Biochemist: An isoleucine in a surface loop meets both helices of our 63-residue minibinder. That loop belongs to the target, 2-amino-4-hydroxy-6-hydroxymethyldihydropteridine pyrophosphokinase from Sphingomonadales.

Target sequence: MAKSSYLIALGSNQRHARIGPPAKVVRSAFGALNDQAGKLCAQSQILFSNPVGPSSRRYANAVAIIVCPDNPLELLGTLQNIESQYGTRRGQRWSRRVLDLDIIMWSGGPFLNTSPDLIIPHIAMHERAFVLQPANEIARDWRDPITGLAIRHLASREKRGKPLDREANHH

Starting binder: MSYEEIREEFFDQLREKAKNSGGDPPSRRILRRALEVYAEVMMEQAEEQLRRRRRRRRRRRRQ

Predicted structure:
Amino acid sequence: MAKSSYLIALGSNQRHARIGPPAKVVRSAFGALNDQAGKLCAQSQILFSNPVGPSSRRYANAVAIIVCPDNPLELLGTLQNIESQYGTRRGQRWSRRVLDLDIIMWSGGPFLNTSPDLIIPHIAMHERAFVLQPANEIARDWRDPITGLAIRHLASREKRGKPLDREANHH
Amino acid sequence: MSYEEIREEFFDQLREKAKNSGGDPPSRRILRRALEVYAEVMMEQAEEQLRRRRRRRRRRRRQ
Repeated sequence: MAKSSYLIALGSNQRHARIGPPAKVVRSAFGALNDQAGKLCAQSQILFSNPVGPSSRRYANAVAIIVCPDNPLELLGTLQNIESQYGTRRGQRWSRRVLDLDIIMWSGGPFLNTSPDLIIPHIAMHERAFVLQPANEIARDWRDPITGLAIRHLASREKRGKPLDREANHH
Repeated sequence: MSYEEIREEFFDQLREKAKNSGGDPPSRRILRRALEVYAEVMMEQAEEQLRRRRRRRRRRRRQ
């Protein structure tokens, strides 16, 4: 029985009516991953971004390592189901999801599918400090199949010379 | 299979699916974006390696 390890990114910048602010949403989501997606083998600390303006909410980001027998498409379905349990901001026409879960890396290597779309490693992984920094905490020796570099090298490279205007990416 | 072979096979699949005329337009758009991003990442890596080689040559020459 082959098991896979997955690096999962968690993000929230929306309050949940029952759970609370983004940091508590992310903390709750570690539990949901362990209950519903697989064995939670590691979780990072939560990173916060400062508000850009007075009405902006802090973004909370983290990563987790999940071990499970599911292939990437099966896991994607489970993650989408977890996201739906957290819902969207109530009453907003342009509402955002309360919780975002993304598959960043897979122990099986790269993965490519359409309908549904799934590309592993996540196409934005290389430029997202809010993914690479927590990933360096819990998955520093994982190798990126695109560059052949370990996460620790990608994280170091990203800190060096990164433009200040890079967005805290939501996707 | 070597790391380079795995990467090359993945890029071959990505290019093939991005060209597929029967593919869904949103899927083709994400595949093309992935090609662009991954190519940029590889280009930056190649440039970084060239800069490191030049710095090592300059330091040795000065000693």

Structural biologist: That is the target's I146. Every structure and outcome we discuss is a model's prediction, and none comes from experiment.

Biochemist: The first trial is F11D/L31A. In the binder, F11 on helix 1 grazes I146, and L31 on helix 2 rests on the target's T114. Is this likely to harm binding?

Structural biologist: Yes, likely very harmful, with no reliable pose. Both substitutions remove hydrophobic surface, and either could be responsible.

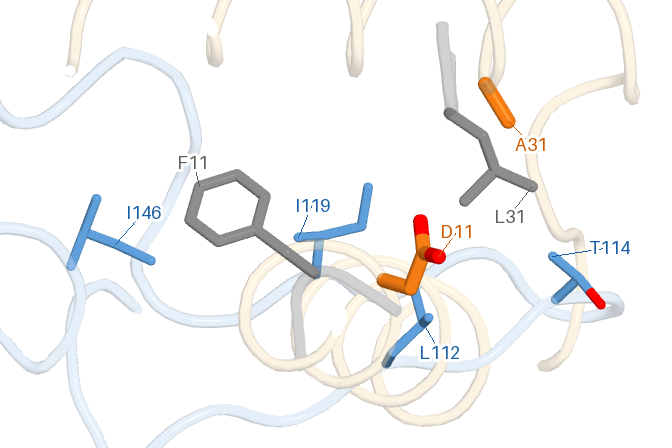
F11D/L31A near target L112, T114, I119 and I146, with old side chains gray, new ones orange and target residues blue. Dashes in these pictures mark polar contacts in a single prediction; some don't hold up in repeat predictions, and the text doesn't count them.

Biochemist: Binder Y38, on helix 2, touches target I119, I123, H126 and I146 and hydrogen-bonds to the P121 backbone. R52 has no steady partner. Suppose we introduce Y38F/R52A?

Structural biologist: Binding would probably weaken, and the pose becomes uncertain. A hydroxyl and a charge go together, so I can't blame either alone.

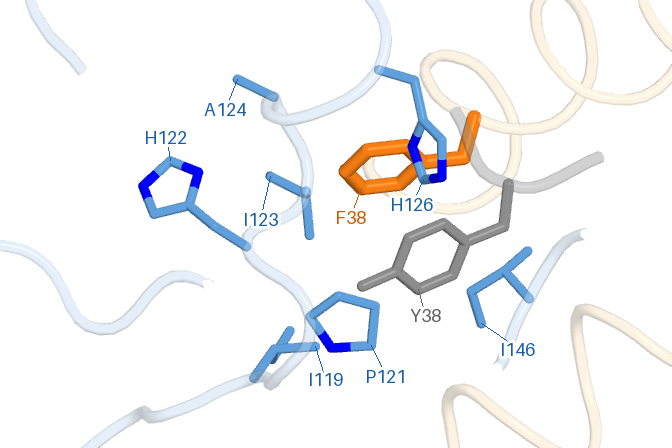
Y38F among target I119, P121, I123, H126 and I146.

Biochemist: On helix 1, Y3 lies along target P145, T147 and G148, hydrogen-bonding to that loop's backbone. F10 covers target P110, L112 and I146. Does Y3W/F10I help or hurt?

Structural biologist: It hurts badly in the prediction, leaving no trustworthy pose. Tryptophan may crowd the loop, or isoleucine may fail to span the phenyl ring's patch.

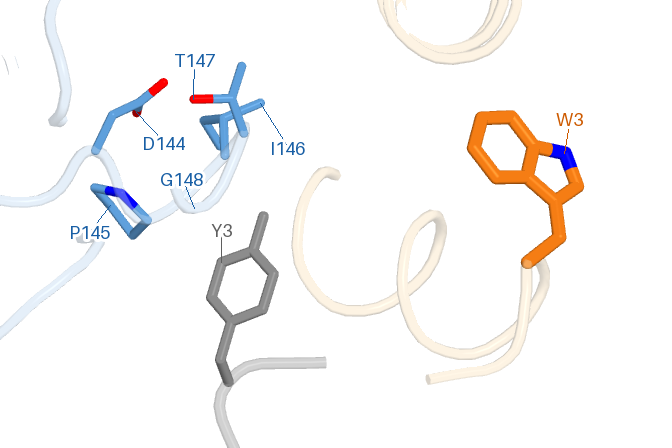
Y3W beside the target loop from D144 to G148.

Biochemist: M42, on helix 2, leans on target I146. Is M42I likely to be harmful?

Structural biologist: Yes, a large loss is predicted, with no dependable pose. Both residues are hydrophobic, so shape probably matters: isoleucine branches near the backbone, whereas methionine can bend to fit.

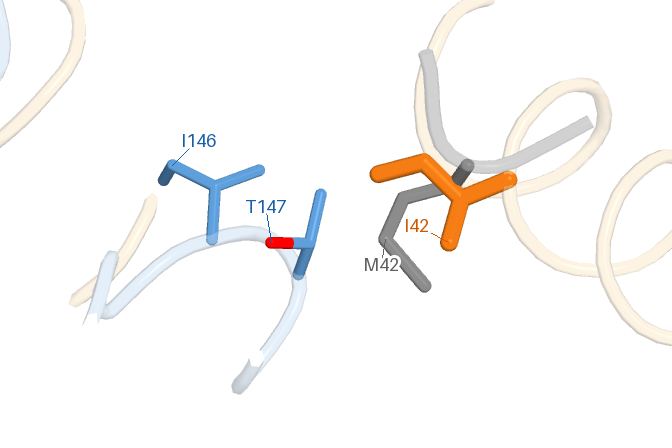
M42I next to target I146 and T147.

Biochemist: Q45, on helix 2, touches target T147 and hydrogen-bonds to its backbone. R55, in the binder's tail, has no steady contact. What would Q45A/R55G do?

Structural biologist: Binding would likely improve, making this the working design. A45 meets target T147 and L149, binder F10 gains target F111, and binder E44 pairs with target R157. A small side chain may let the helix settle closer, though R55G could contribute.

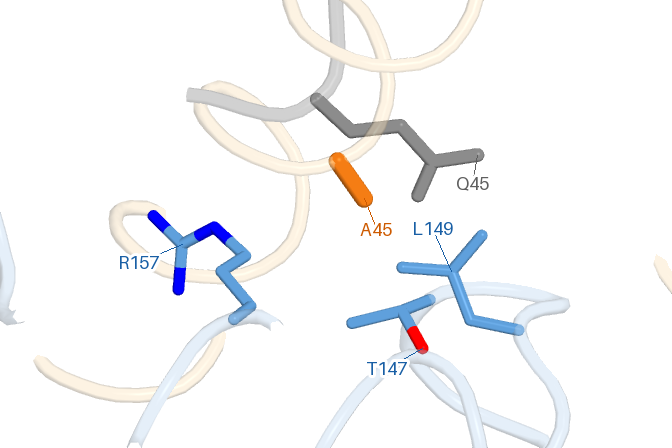
Q45A with target T147, L149 and R157.

Biochemist: Y3 now rests on target P145 and G148, while binder R7 touches I146 and hydrogen-bonds to its backbone. Does Y3R/R7K help or hurt?

Structural biologist: It is predicted to hurt severely, and no clear pose emerges. Losing the ring against proline could explain that, as could lysine's shorter reach.

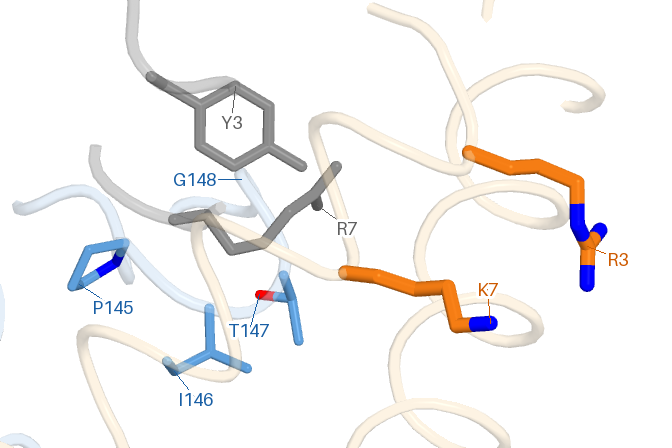
Y3R/R7K along target P145, I146, T147 and G148.

Biochemist: Binder R7, F10 and Y38 all touch I146. Is R7Y/F10I/Y38E likely to be harmful?

Structural biologist: Yes, likely very harmful, without a convincing pose. Putting glutamate among hydrophobic residues is probably costly, but three substitutions hide one another's effects.

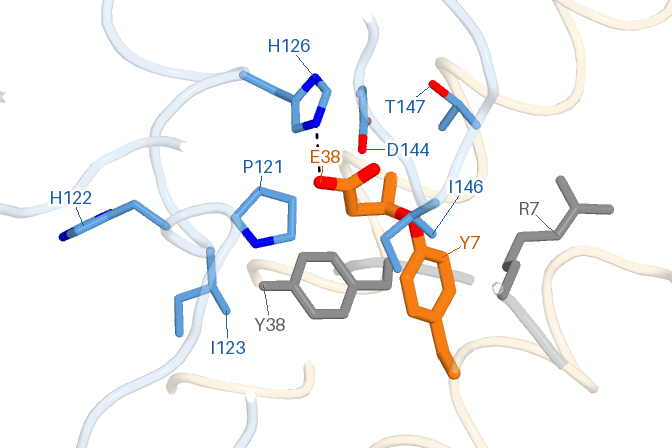
R7Y/Y38E near target P121, I123, H126 and I146.

Biochemist: On helix 2, E40 sits near the like-charged target E127, and E48 forms a salt bridge with target R160. Suppose we try E40L/E48M?

Structural biologist: Probably little change in binding, so the working design stays. L40 has no steady partner, and M48 lies against target R157. Relieved repulsion may offset the lost bridge, or neither may matter much.

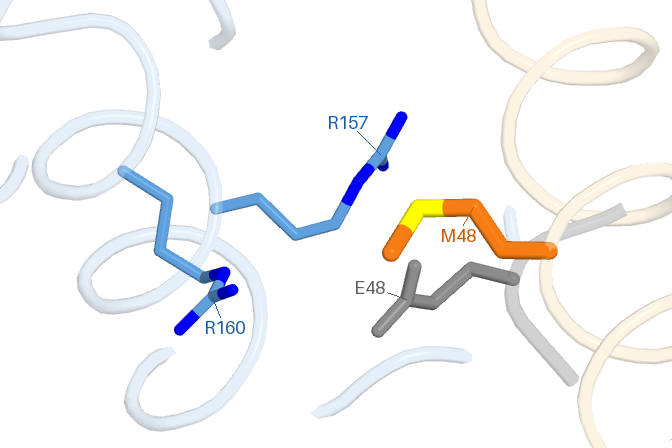
E48M beside target R157 and R160.

Biochemist: V41, on helix 2, contacts target H126 and T147. Does V41A help or hurt?

Structural biologist: Neither, by the prediction, and it isn't kept. A41 retains only H126, but binder R33 pairs with target E127, and binder V37 meets I123 and E127, perhaps compensating.

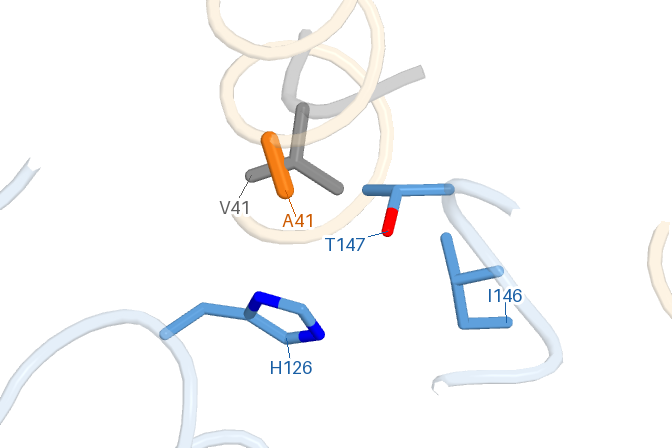
V41A with target H126, I146 and T147.

Biochemist: A34, on helix 2, just brushes target I119 and I123, and E40 is still near E127. Is A34V/E40G likely to be harmful?

Structural biologist: Yes, likely harmful. V34 packs against both isoleucines and G40 has no steady contact, but the binder shifts. R33 and V37 gain contacts, while F10 loses F111 and Y38 loses I119 and its hydrogen bond. Valine may act as a wedge, or glycine may loosen the helix.

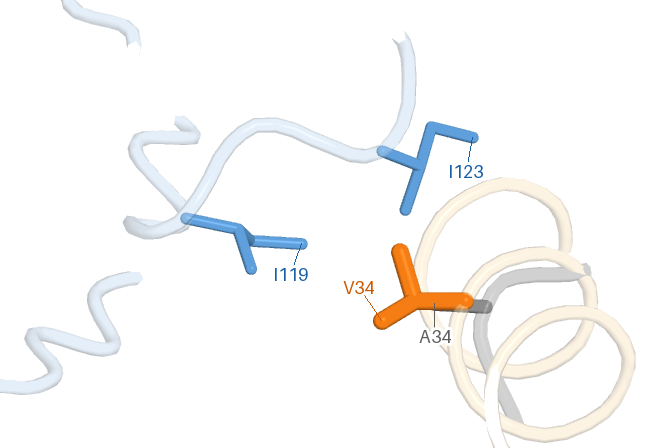
A34V against target I119 and I123.

Biochemist: Y38 still touches target I119, I123, H126 and I146, with its hydrogen bond to P121. What would Y38F do alone?

Structural biologist: Binding would likely improve, and this becomes the working design. F38 keeps those four neighbours and packs against P121. Binder S27 gains T114 and L31 gains L112, though F10 loses F111. This largely hydrophobic pocket seems not to need the hydroxyl, so the earlier loss may reflect R52A or the different background.

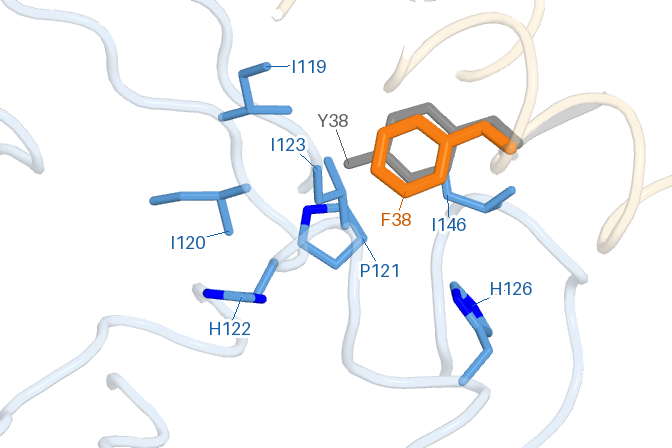
Y38F surrounded by target I119, P121, I123, H126 and I146.

Biochemist: Binder V37, on helix 2, only skims target I123. Does V37F help or hurt?

Structural biologist: It is predicted to hurt greatly. F37 reaches target I123, H126 and E127, but binder S27 loses its packing on T114, and I30 loses D117. The ring may lever the start of the helix away.

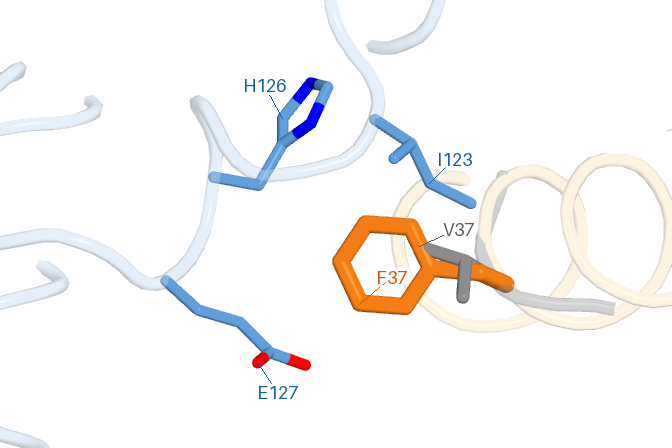
V37F with target I123, H126 and E127.

Biochemist: Binder K17, on helix 1, touches target L112. On helix 2, I30 touches target D117, and A34 grazes I119 and I123. Is K17A/I30V/A34L likely to be harmful?

Structural biologist: Yes, likely very harmful, with no credible pose. Leucine may overfill position 34, though shortening the other two could also cost packing.

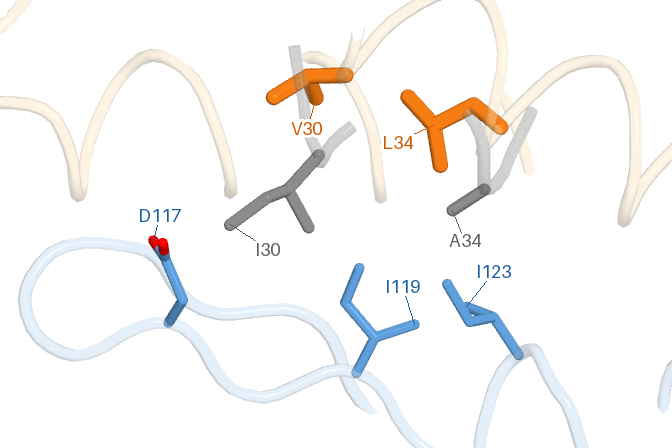
I30V/A34L near target D117, I119 and I123.

Biochemist: Suppose A34V comes alone, replacing the alanine that skims those two isoleucines?

Structural biologist: Binding would probably weaken sharply, and the pose is unresolved. That isolates the substitution and fits both earlier trials at this position: there seems to be little room beyond a methyl group.

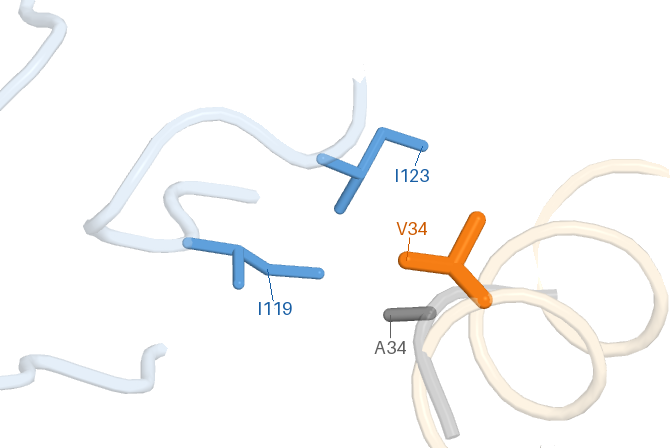
A34V facing target I119 and I123.

Biochemist: Binder A45 sits against target T147 and L149. Does A45F help or hurt?

Structural biologist: A large loss is predicted, with no reliable placement. The helix probably passes too close to the loop to fit a ring, consistent with alanine's earlier showing.

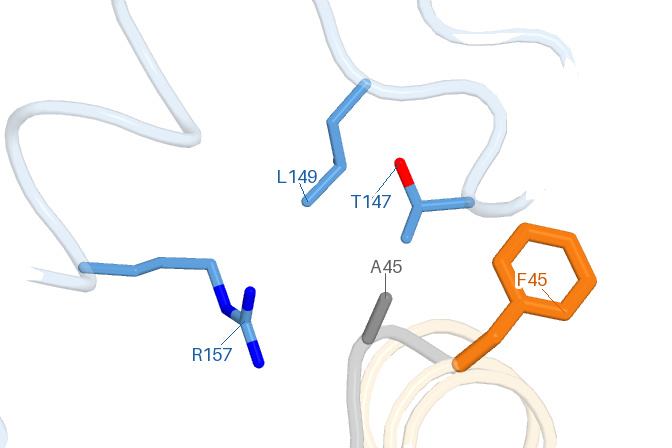
A45F near target T147, L149 and R157.

Biochemist: I30 touches target D117, while A39 on helix 2 and R61 in the tail have no steady partners. Is I30L/A39S/R61L likely to be harmful?

Structural biologist: No, likely beneficial, and it becomes the working design. L30 keeps D117 and adds I119, although S27 stops packing on T114. S39 and L61 stay clear of the target. Leucine's reach to I119 is a plausible reason, but it isn't isolated.

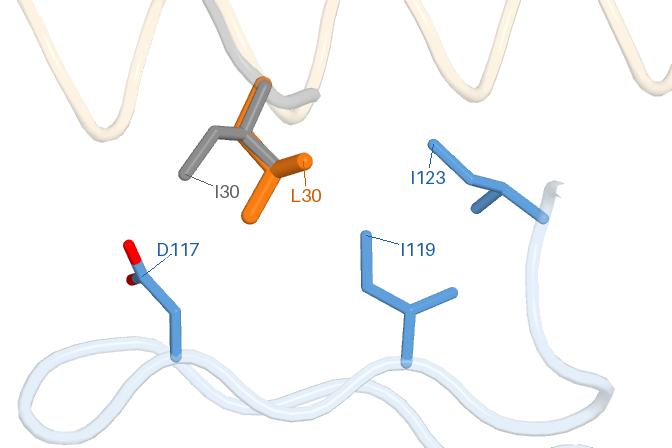
I30L with target D117, I119 and I123.

Biochemist: Neither Q49, on helix 2, nor Q63, at the binder's end, has a steady contact. What would Q49L/Q63E do?

Structural biologist: Binding would probably weaken. L49 and A45 both gain target L149, and binder R33 and E44 form salt bridges with target E127 and R157, while E63 stays free. These contacts don't explain the loss.

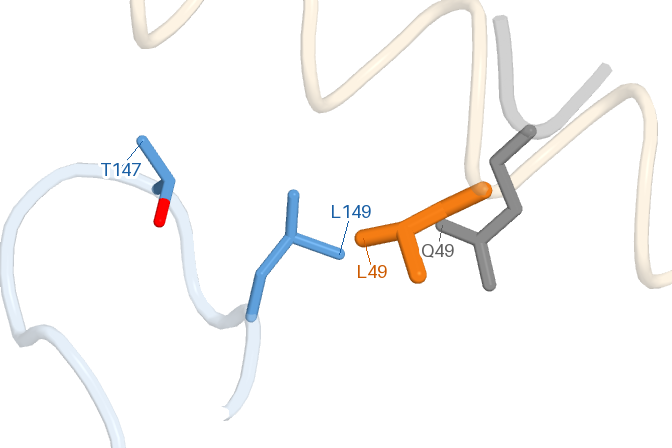
Q49L beside target T147 and L149.

Biochemist: Which design comes out best overall?

Structural biologist: The one carrying I30L/Y38F/A39S/Q45A/R55G/R61L. It is predicted to bind far better than the start, with a confidently modelled interface.

Final binder: MSYEEIREEFFDQLREKAKNSGGDPPSRRLLRRALEVFSEVMMEAAEEQLRRRRGRRRRRLRQ

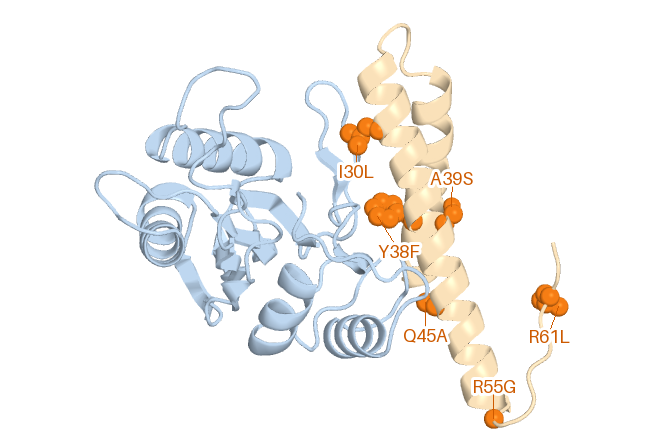
The final complex, with the target pale blue, the binder pale orange and side chains changed from the start as orange spheres.

Biochemist: So what does this target want from a binder?

Structural biologist: The predictions favor hydrophobic packing around its I146. Binder F38 fills the pocket formed by I119, P121, I123, H126 and I146, and aromatic F10 spans P110, L112 and I146. Y3 and R7 hydrogen-bond to the backbone of the loop from P145 to G148. Leucines at binder positions 30 and 31 cover I119 and L112. Apart from F38, the case for these residues rests on contacts and combined substitutions.

The predictions also favor keeping binder positions 34, 37 and 45 small, and methionine over isoleucine at 42. Positions 40, 41 and 48 look more tolerant. Avoid adding bulk where helix 2 already runs close to the target, and be wary of replacing the aromatic residues with charged ones. Extra contacts alone don't ensure better predicted binding.